The target is pyridoxamine 5'-phosphate oxidase from an unclassified Frigoribacterium.

Target sequence: MTRDDCWRQLRRGHFGRLAMGRGPSIEIFPINYTADGQTIFLRTSVGTKTALVGASPWVGFEIDGVDDGWTWSVVVKGPLRRLVTSADLEVASELDLRSAAPGTKDQLMSIDAVSVTGRRFRSLL

Starting nanobody, numbered sequentially along the chain: QVKLEESGGGSVQTGGSLRLTCAASGRTFDIKTMGWFRQAPGKEREFVSGINLIFGSTGYADSVKGRFTISRDNAKNTVDLQMNSLKPEDTAIYYCAAKEDVRRRYKAEYFDYWGQGTQVTVSS

Predicted structure:
Amino acid sequence: MTRDDCWRQLRRGHFGRLAMGRGPSIEIFPINYTADGQTIFLRTSVGTKTALVGASPWVGFEIDGVDDGWTWSVVVKGPLRRLVTSADLEVASELDLRSAAPGTKDQLMSIDAVSVTGRRFRSLL
Amino acid sequence: QVKLEESGGGSVQTGGSLRLTCAASGRTFDIKTMGWFRQAPGKEREFVSGINLIFGSTGYADSVKGRFTISRDNAKNTVDLQMNSLKPEDTAIYYCAAKEDVRRRYKAEYFDYWGQGTQVTVSS
């Protein structure tokens, strides 16, 4: 898959898997997302406090699907950070990431897409 | 192609309530936002309300805040507009609209798909 093919799928989709290190193990979280520019934006209610170790941990993000008998997969790799500054919150608002619902404890995050790779396989089903 | 189909329009007296429903069908996977616009005779279409289908964020025109509530039903693939405390000024054709753009942009020019419209008439 070309880089443009990968970004077409990333911008089209809205659900993927976030993979991150946690000590000696790896955790995988199903998560809704929006892609804009070369950045993946996430909102989650899960306790991300334990997932953010250090100033910008390197993470993986994956989406996949089936088109015309072909299975495809896109993997993004890069630093994950929280969106906390005034500038970050403006971007989040522009992308409809900010919660308007009272009592919501969502965390806003982004992945800078340093590495983007795509694979395509003939579907067996 | 995405097809949008409105229902629930009609006539009510001032202070009454109506509920509009928009059903989306076809290639709906790419739709990021659905919303409602309205057009009174001799006026341009104006934004009423919108909902982000990924994160559930909502928006309202100032003229309808506190009176109208937008919601979605993922199981039925529908978006509803509950209109309470209706005024004669709310009389218009109401259009369902949908867009693929992820940005929070509620001008009509940013919406890719439109329904045929449903008439709402609020009498004195």

Every structure described here, and every gain, loss or lack of change, is a computed estimate rather than a measurement.

Round 1 makes R104S in the binder's CDR3, and the result is a large predicted loss. The arginine lies against target E94 and D96, forming a salt bridge with D96 and a main-chain hydrogen bond with E94. With serine there is no reliable model of the complex, probably because a short, neutral side chain cannot engage this acidic patch in the same way.

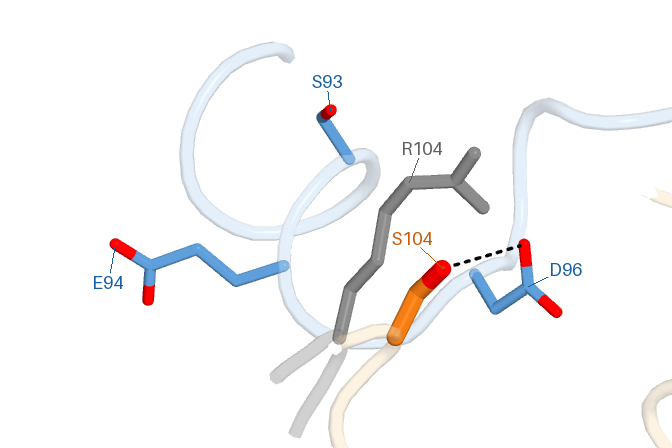
R104S beside target S93, E94 and D96, with the old side chain in gray, the new one in orange and target residues in blue. Here and below, any dashes link polar atoms that lie close in one sampled model; only those that persist from model to model count as bonds in the text.

In round 2, D30W+S57Q is predicted to bind far more weakly than the starting design. Binder D30, in CDR1, forms a salt bridge with target R12, while S57, in CDR2, hydrogen-bonds to the target backbone at D96 and R98. The variant cannot be placed with confidence, and either enlarged side chain could be responsible.

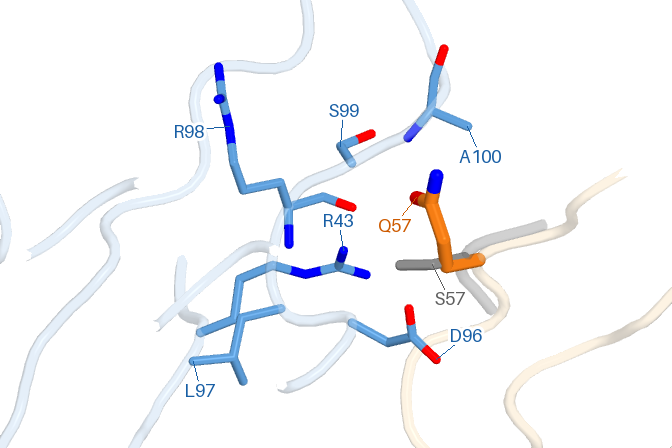
S57Q with target R43 and the stretch from D96 to A100.

Round 3, K99R+K107R in CDR3, is predicted to destabilize the complex greatly. Neither lysine has a steady contact with the target, and both mutations preserve the charge, yet no dependable binding mode emerges. The contacts do not explain this result.

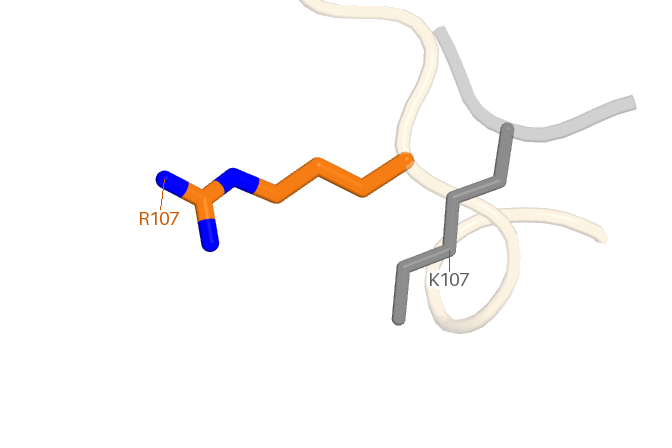
K107R, with no target residue close enough to be drawn.

F55D, in round 4, brings a large predicted loss. This CDR2 phenylalanine nestles among target N32, Y33, T34, R43 and L97, and its backbone hydrogen-bonds to R43. The aspartate variant has no well-defined position on the target. It presumably gives up the ring's broad packing surface and adds a charge that is costly to bury.

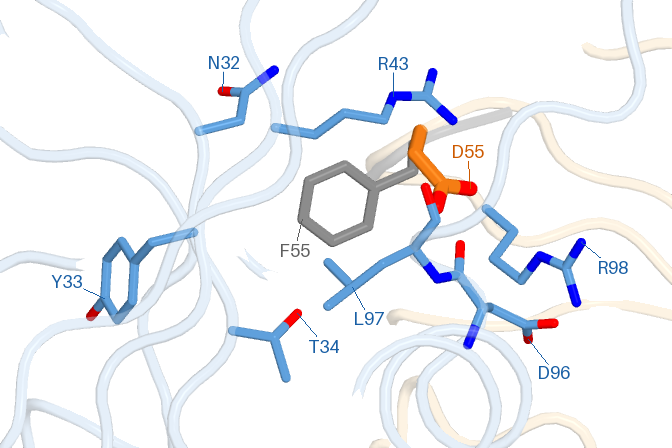
F55D laid onto the earlier design's pose, among target N32, Y33, T34, R43 and L97.

With D30Y, in round 5, the nanobody is predicted to bind more tightly. Tyrosine gives up the salt bridge to target R12 but still rests against that residue, and binder E100 in CDR3 now pairs with its charge. Nearby, binder F29 leaves target R12 and G13 and gains a backbone hydrogen bond to H14, which binder K32 also comes to touch. The benefit may come from this division of labor, with a ring covering the arginine and another loop supplying the acid. D30Y becomes the running best.

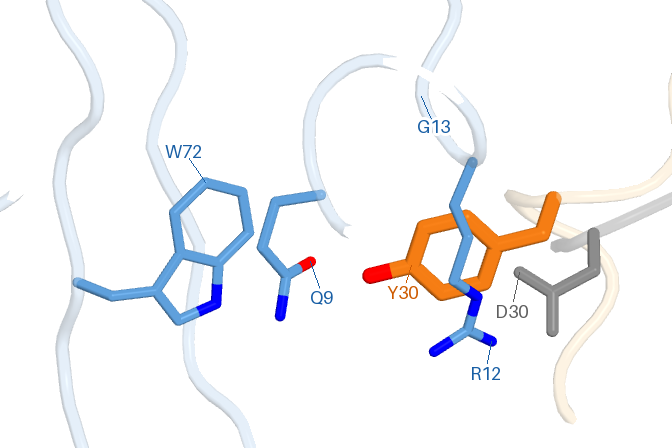
D30Y near target Q9, R12, G13 and W72.

Round 6 adds F55L, which is predicted to bind far more weakly than the running best. The ring's contacts with target N32, Y33, R43 and L97 give way to an uncertain pose. Leucine is also nonpolar, so hydrophobicity alone seems insufficient here, and the size or flatness of an aromatic ring probably matters.

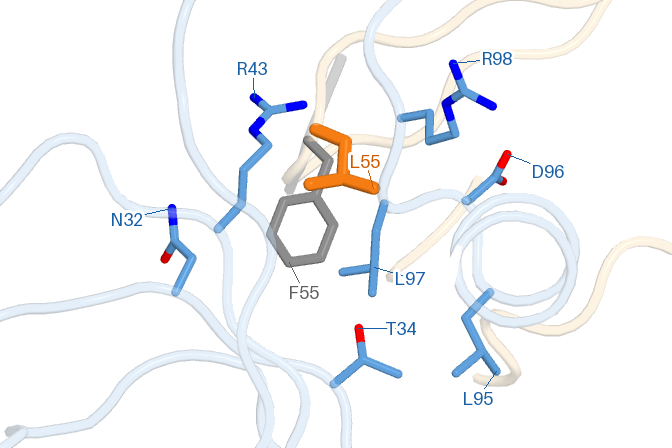
F55L superimposed on the earlier design's pose, with target N32, T34, R43 and L97.

In round 7, Y30D+V102S is predicted to destabilize the complex substantially. The restored aspartate regains its salt bridge to target R12, and binder E100 loses its own. In CDR3, serine hydrogen-bonds to target T34 where valine made a packing contact. The loss appears greater than undoing round 5 would explain, which suggests that this hydrogen bond is a poor exchange for nonpolar packing.

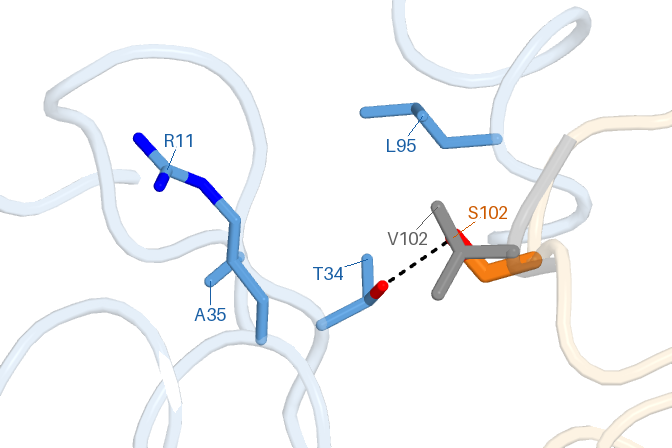
V102S near target R11, T34, A35 and L95.

Round 8, F29S+Y30D in CDR1, also gives a large predicted loss. Binder F29 lies against target H14 and hydrogen-bonds to it through the backbone, whereas serine only grazes R12 and H14. Binder D30 again pairs with R12, but K32 loses its contact with H14, and the hydrogen bonds from CDR2 around target D96 rearrange. Removing the tyrosine probably accounts for part of the loss, and the small serine may add to it.

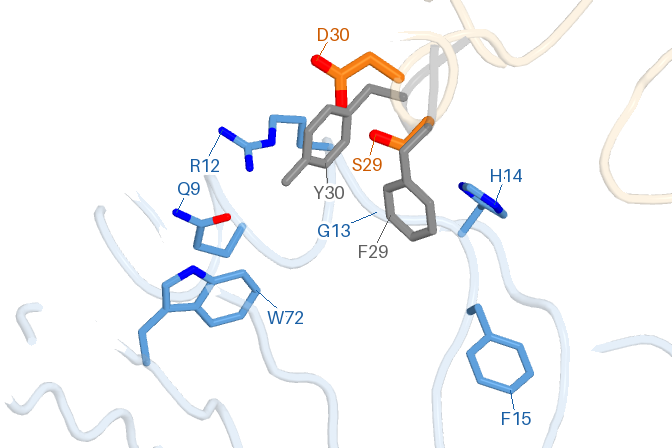
F29S+Y30D with target R12, G13, H14 and F15.

K32R, in round 9, is predicted to bind much more weakly. The CDR1 lysine hydrogen-bonds to the backbone of target R12 and leans on H14, while the arginine variant yields no trustworthy arrangement. Since the charge is unchanged, the bulkier guanidinium group may fit poorly against this target loop.

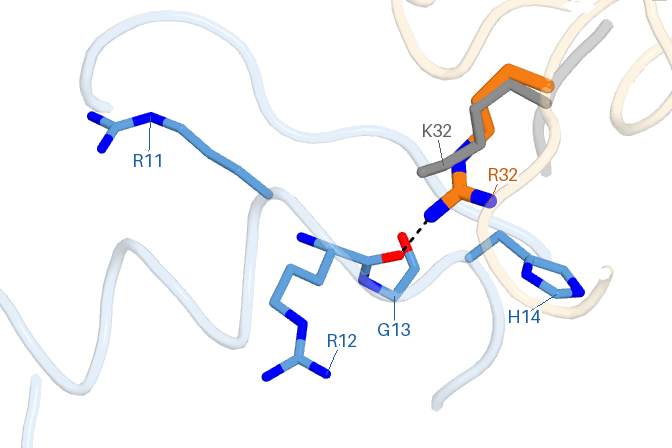
K32R beside target R11, R12, G13 and H14.

Round 10 makes Y106R in CDR3, for a predicted loss, though a milder one. Tyrosine only brushes target D96, and arginine finds no lasting contact despite its complementary charge. Elsewhere, binder N52 loses its hydrogen bond to D96, S57 shifts its hydrogen bonding to the target backbone, and the salt bridge from binder E100 to target R12 disappears. The effect therefore looks indirect, perhaps transmitted through the shape of CDR3.

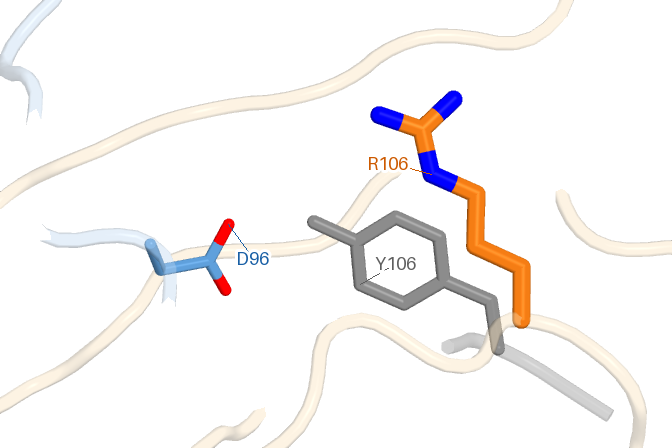
Y106R and target D96.

F55K+E100P, in round 11, is predicted to destabilize the complex severely. It removes both the ring seated among target N32, Y33, R43 and L97 and the acid paired with target R12, leaving no convincing pose. Lysine may be ill suited to the ring's site, and proline may distort CDR3, but their effects cannot be separated.

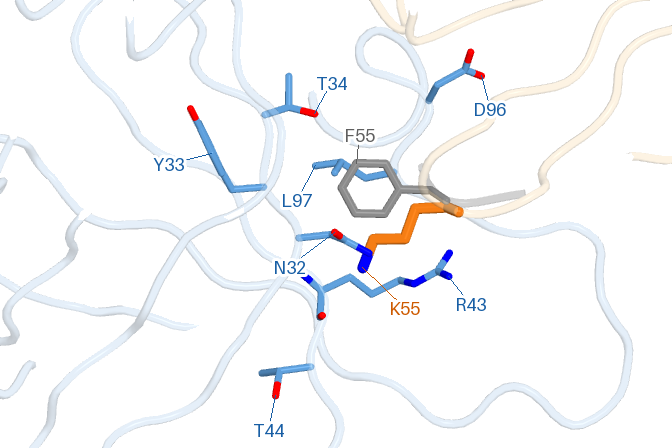
F55K laid onto the earlier design's pose, with target N32, Y33, R43 and L97.

Round 12 makes F55W+S57R in CDR2, and the result is a large predicted gain. Tryptophan keeps the phenylalanine's contacts, extends to target D96 and adds a hydrogen bond to T34, consistent with a larger ring system that carries an NH donor. Where serine hydrogen-bonded to target D96, arginine lies along that residue and reaches both the side chain and backbone of S93. Its charge plausibly suits the acidic surroundings. Binder K32 and R103 lose their packing against target H14 and L95, respectively. Neither mutation can be credited alone, and both join D30Y in the running best.

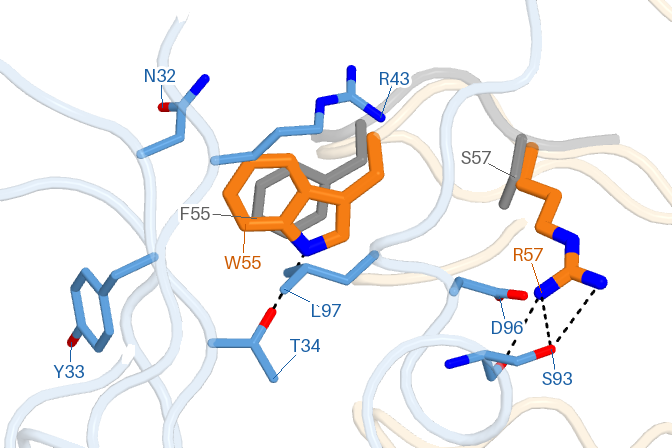
F55W+S57R among target N32, Y33, T34, R43, S93, D96 and L97.

In round 13, K32R+V102E is predicted to bind far more weakly than this new running best. Arginine hydrogen-bonds to the target backbone at R11 and G13 instead of R12. Glutamate still touches target T34, as valine did, but brings a negative charge close to D36, and binder R104 loses its packing against target E94. Repulsion is a plausible contributor, although K32R was already harmful alone in round 9.

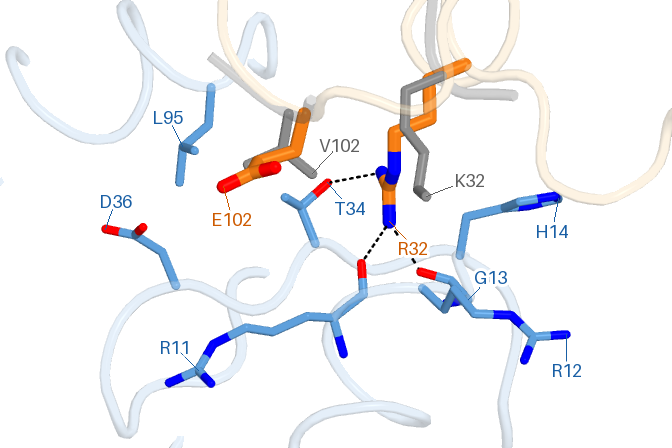
K32R+V102E with target R11, R12, G13, T34 and D36.

A large predicted loss follows W55K+G56F in round 14. Lysine replaces the indole that spans target N32, Y33, R43, D96 and L97, while phenylalanine replaces a CDR2 glycine with no stable target contact. The complex can no longer be modelled reliably. Loss of the ring at position 55 fits the earlier rounds, though added bulk at 56 could also strain the loop.

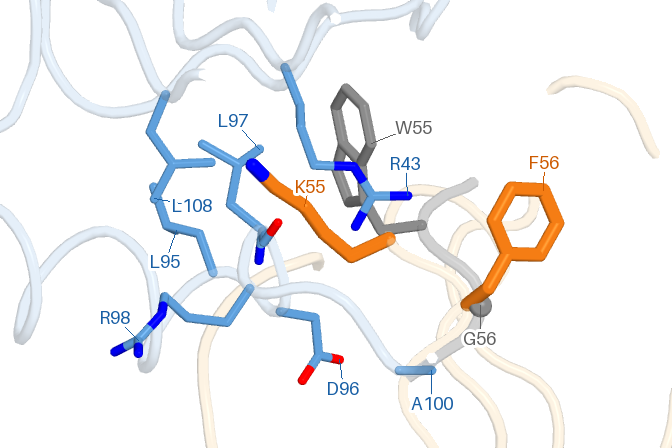
W55K+G56F superimposed on the earlier design's pose, near target R43, D96, L97 and R98.

Round 15, F29Q, leaves predicted binding essentially unchanged. Glutamine only skims target R12 and H14, giving up the phenylalanine's packing and backbone hydrogen bond with H14. Those contacts seem dispensable in this background, so the loss in round 8 should not be read as a need for a ring here. The running best keeps F29.

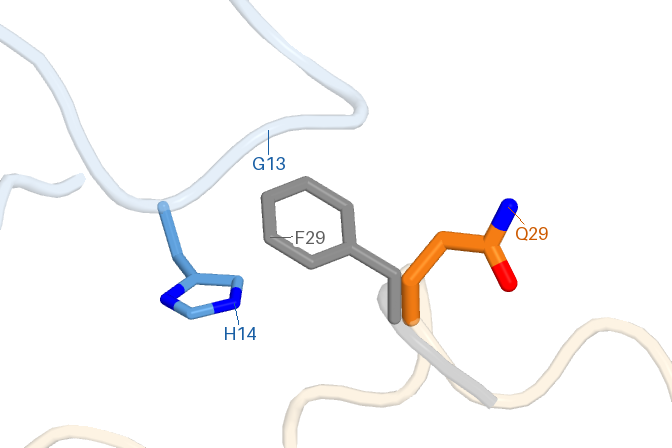
F29Q beside target G13 and H14.

The best design overall carries D30Y+F55W+S57R. It has a confidently modelled interface and is predicted to bind far more tightly than the starting nanobody.

Final sequence: QVKLEESGGGSVQTGGSLRLTCAASGRTFYIKTMGWFRQAPGKEREFVSGINLIWGRTGYADSVKGRFTISRDNAKNTVDLQMNSLKPEDTAIYYCAAKEDVRRRYKAEYFDYWGQGTQVTVSS

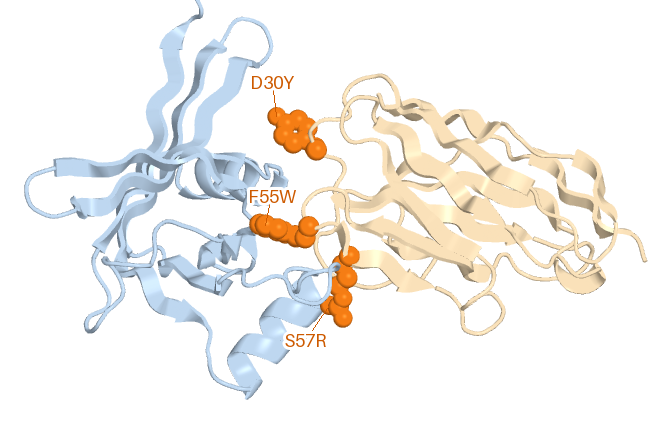
The whole final complex, with the target in pale blue, the binder in pale orange and the side chains that differ from the start as orange spheres.

The predictions favor a large aromatic side chain at binder position 55, seated among target N32, Y33, R43 and L97. Tryptophan does best, in combination with an arginine at 57 that reaches target S93 and D96. The target's acidic D36, E94 and D96 are met by binder R103 and R104, of which only R104 is tested directly. At the target loop around R12 to H14, the preferred arrangement has tyrosine at binder position 30 against the arginine and lysine at 32 bonded to its backbone. Valine appears to suit position 102, against target T34, while position 29 tolerates glutamine.

The predictions disfavor aliphatic or charged replacements at 55, serine at 104, and arginine at 32 or 106. On the weaker evidence of paired mutations, they also disfavor serine at 102 or an acid there, close to target D36. Even exchanges that preserve charge or lie away from direct contacts can carry a large predicted cost against this target.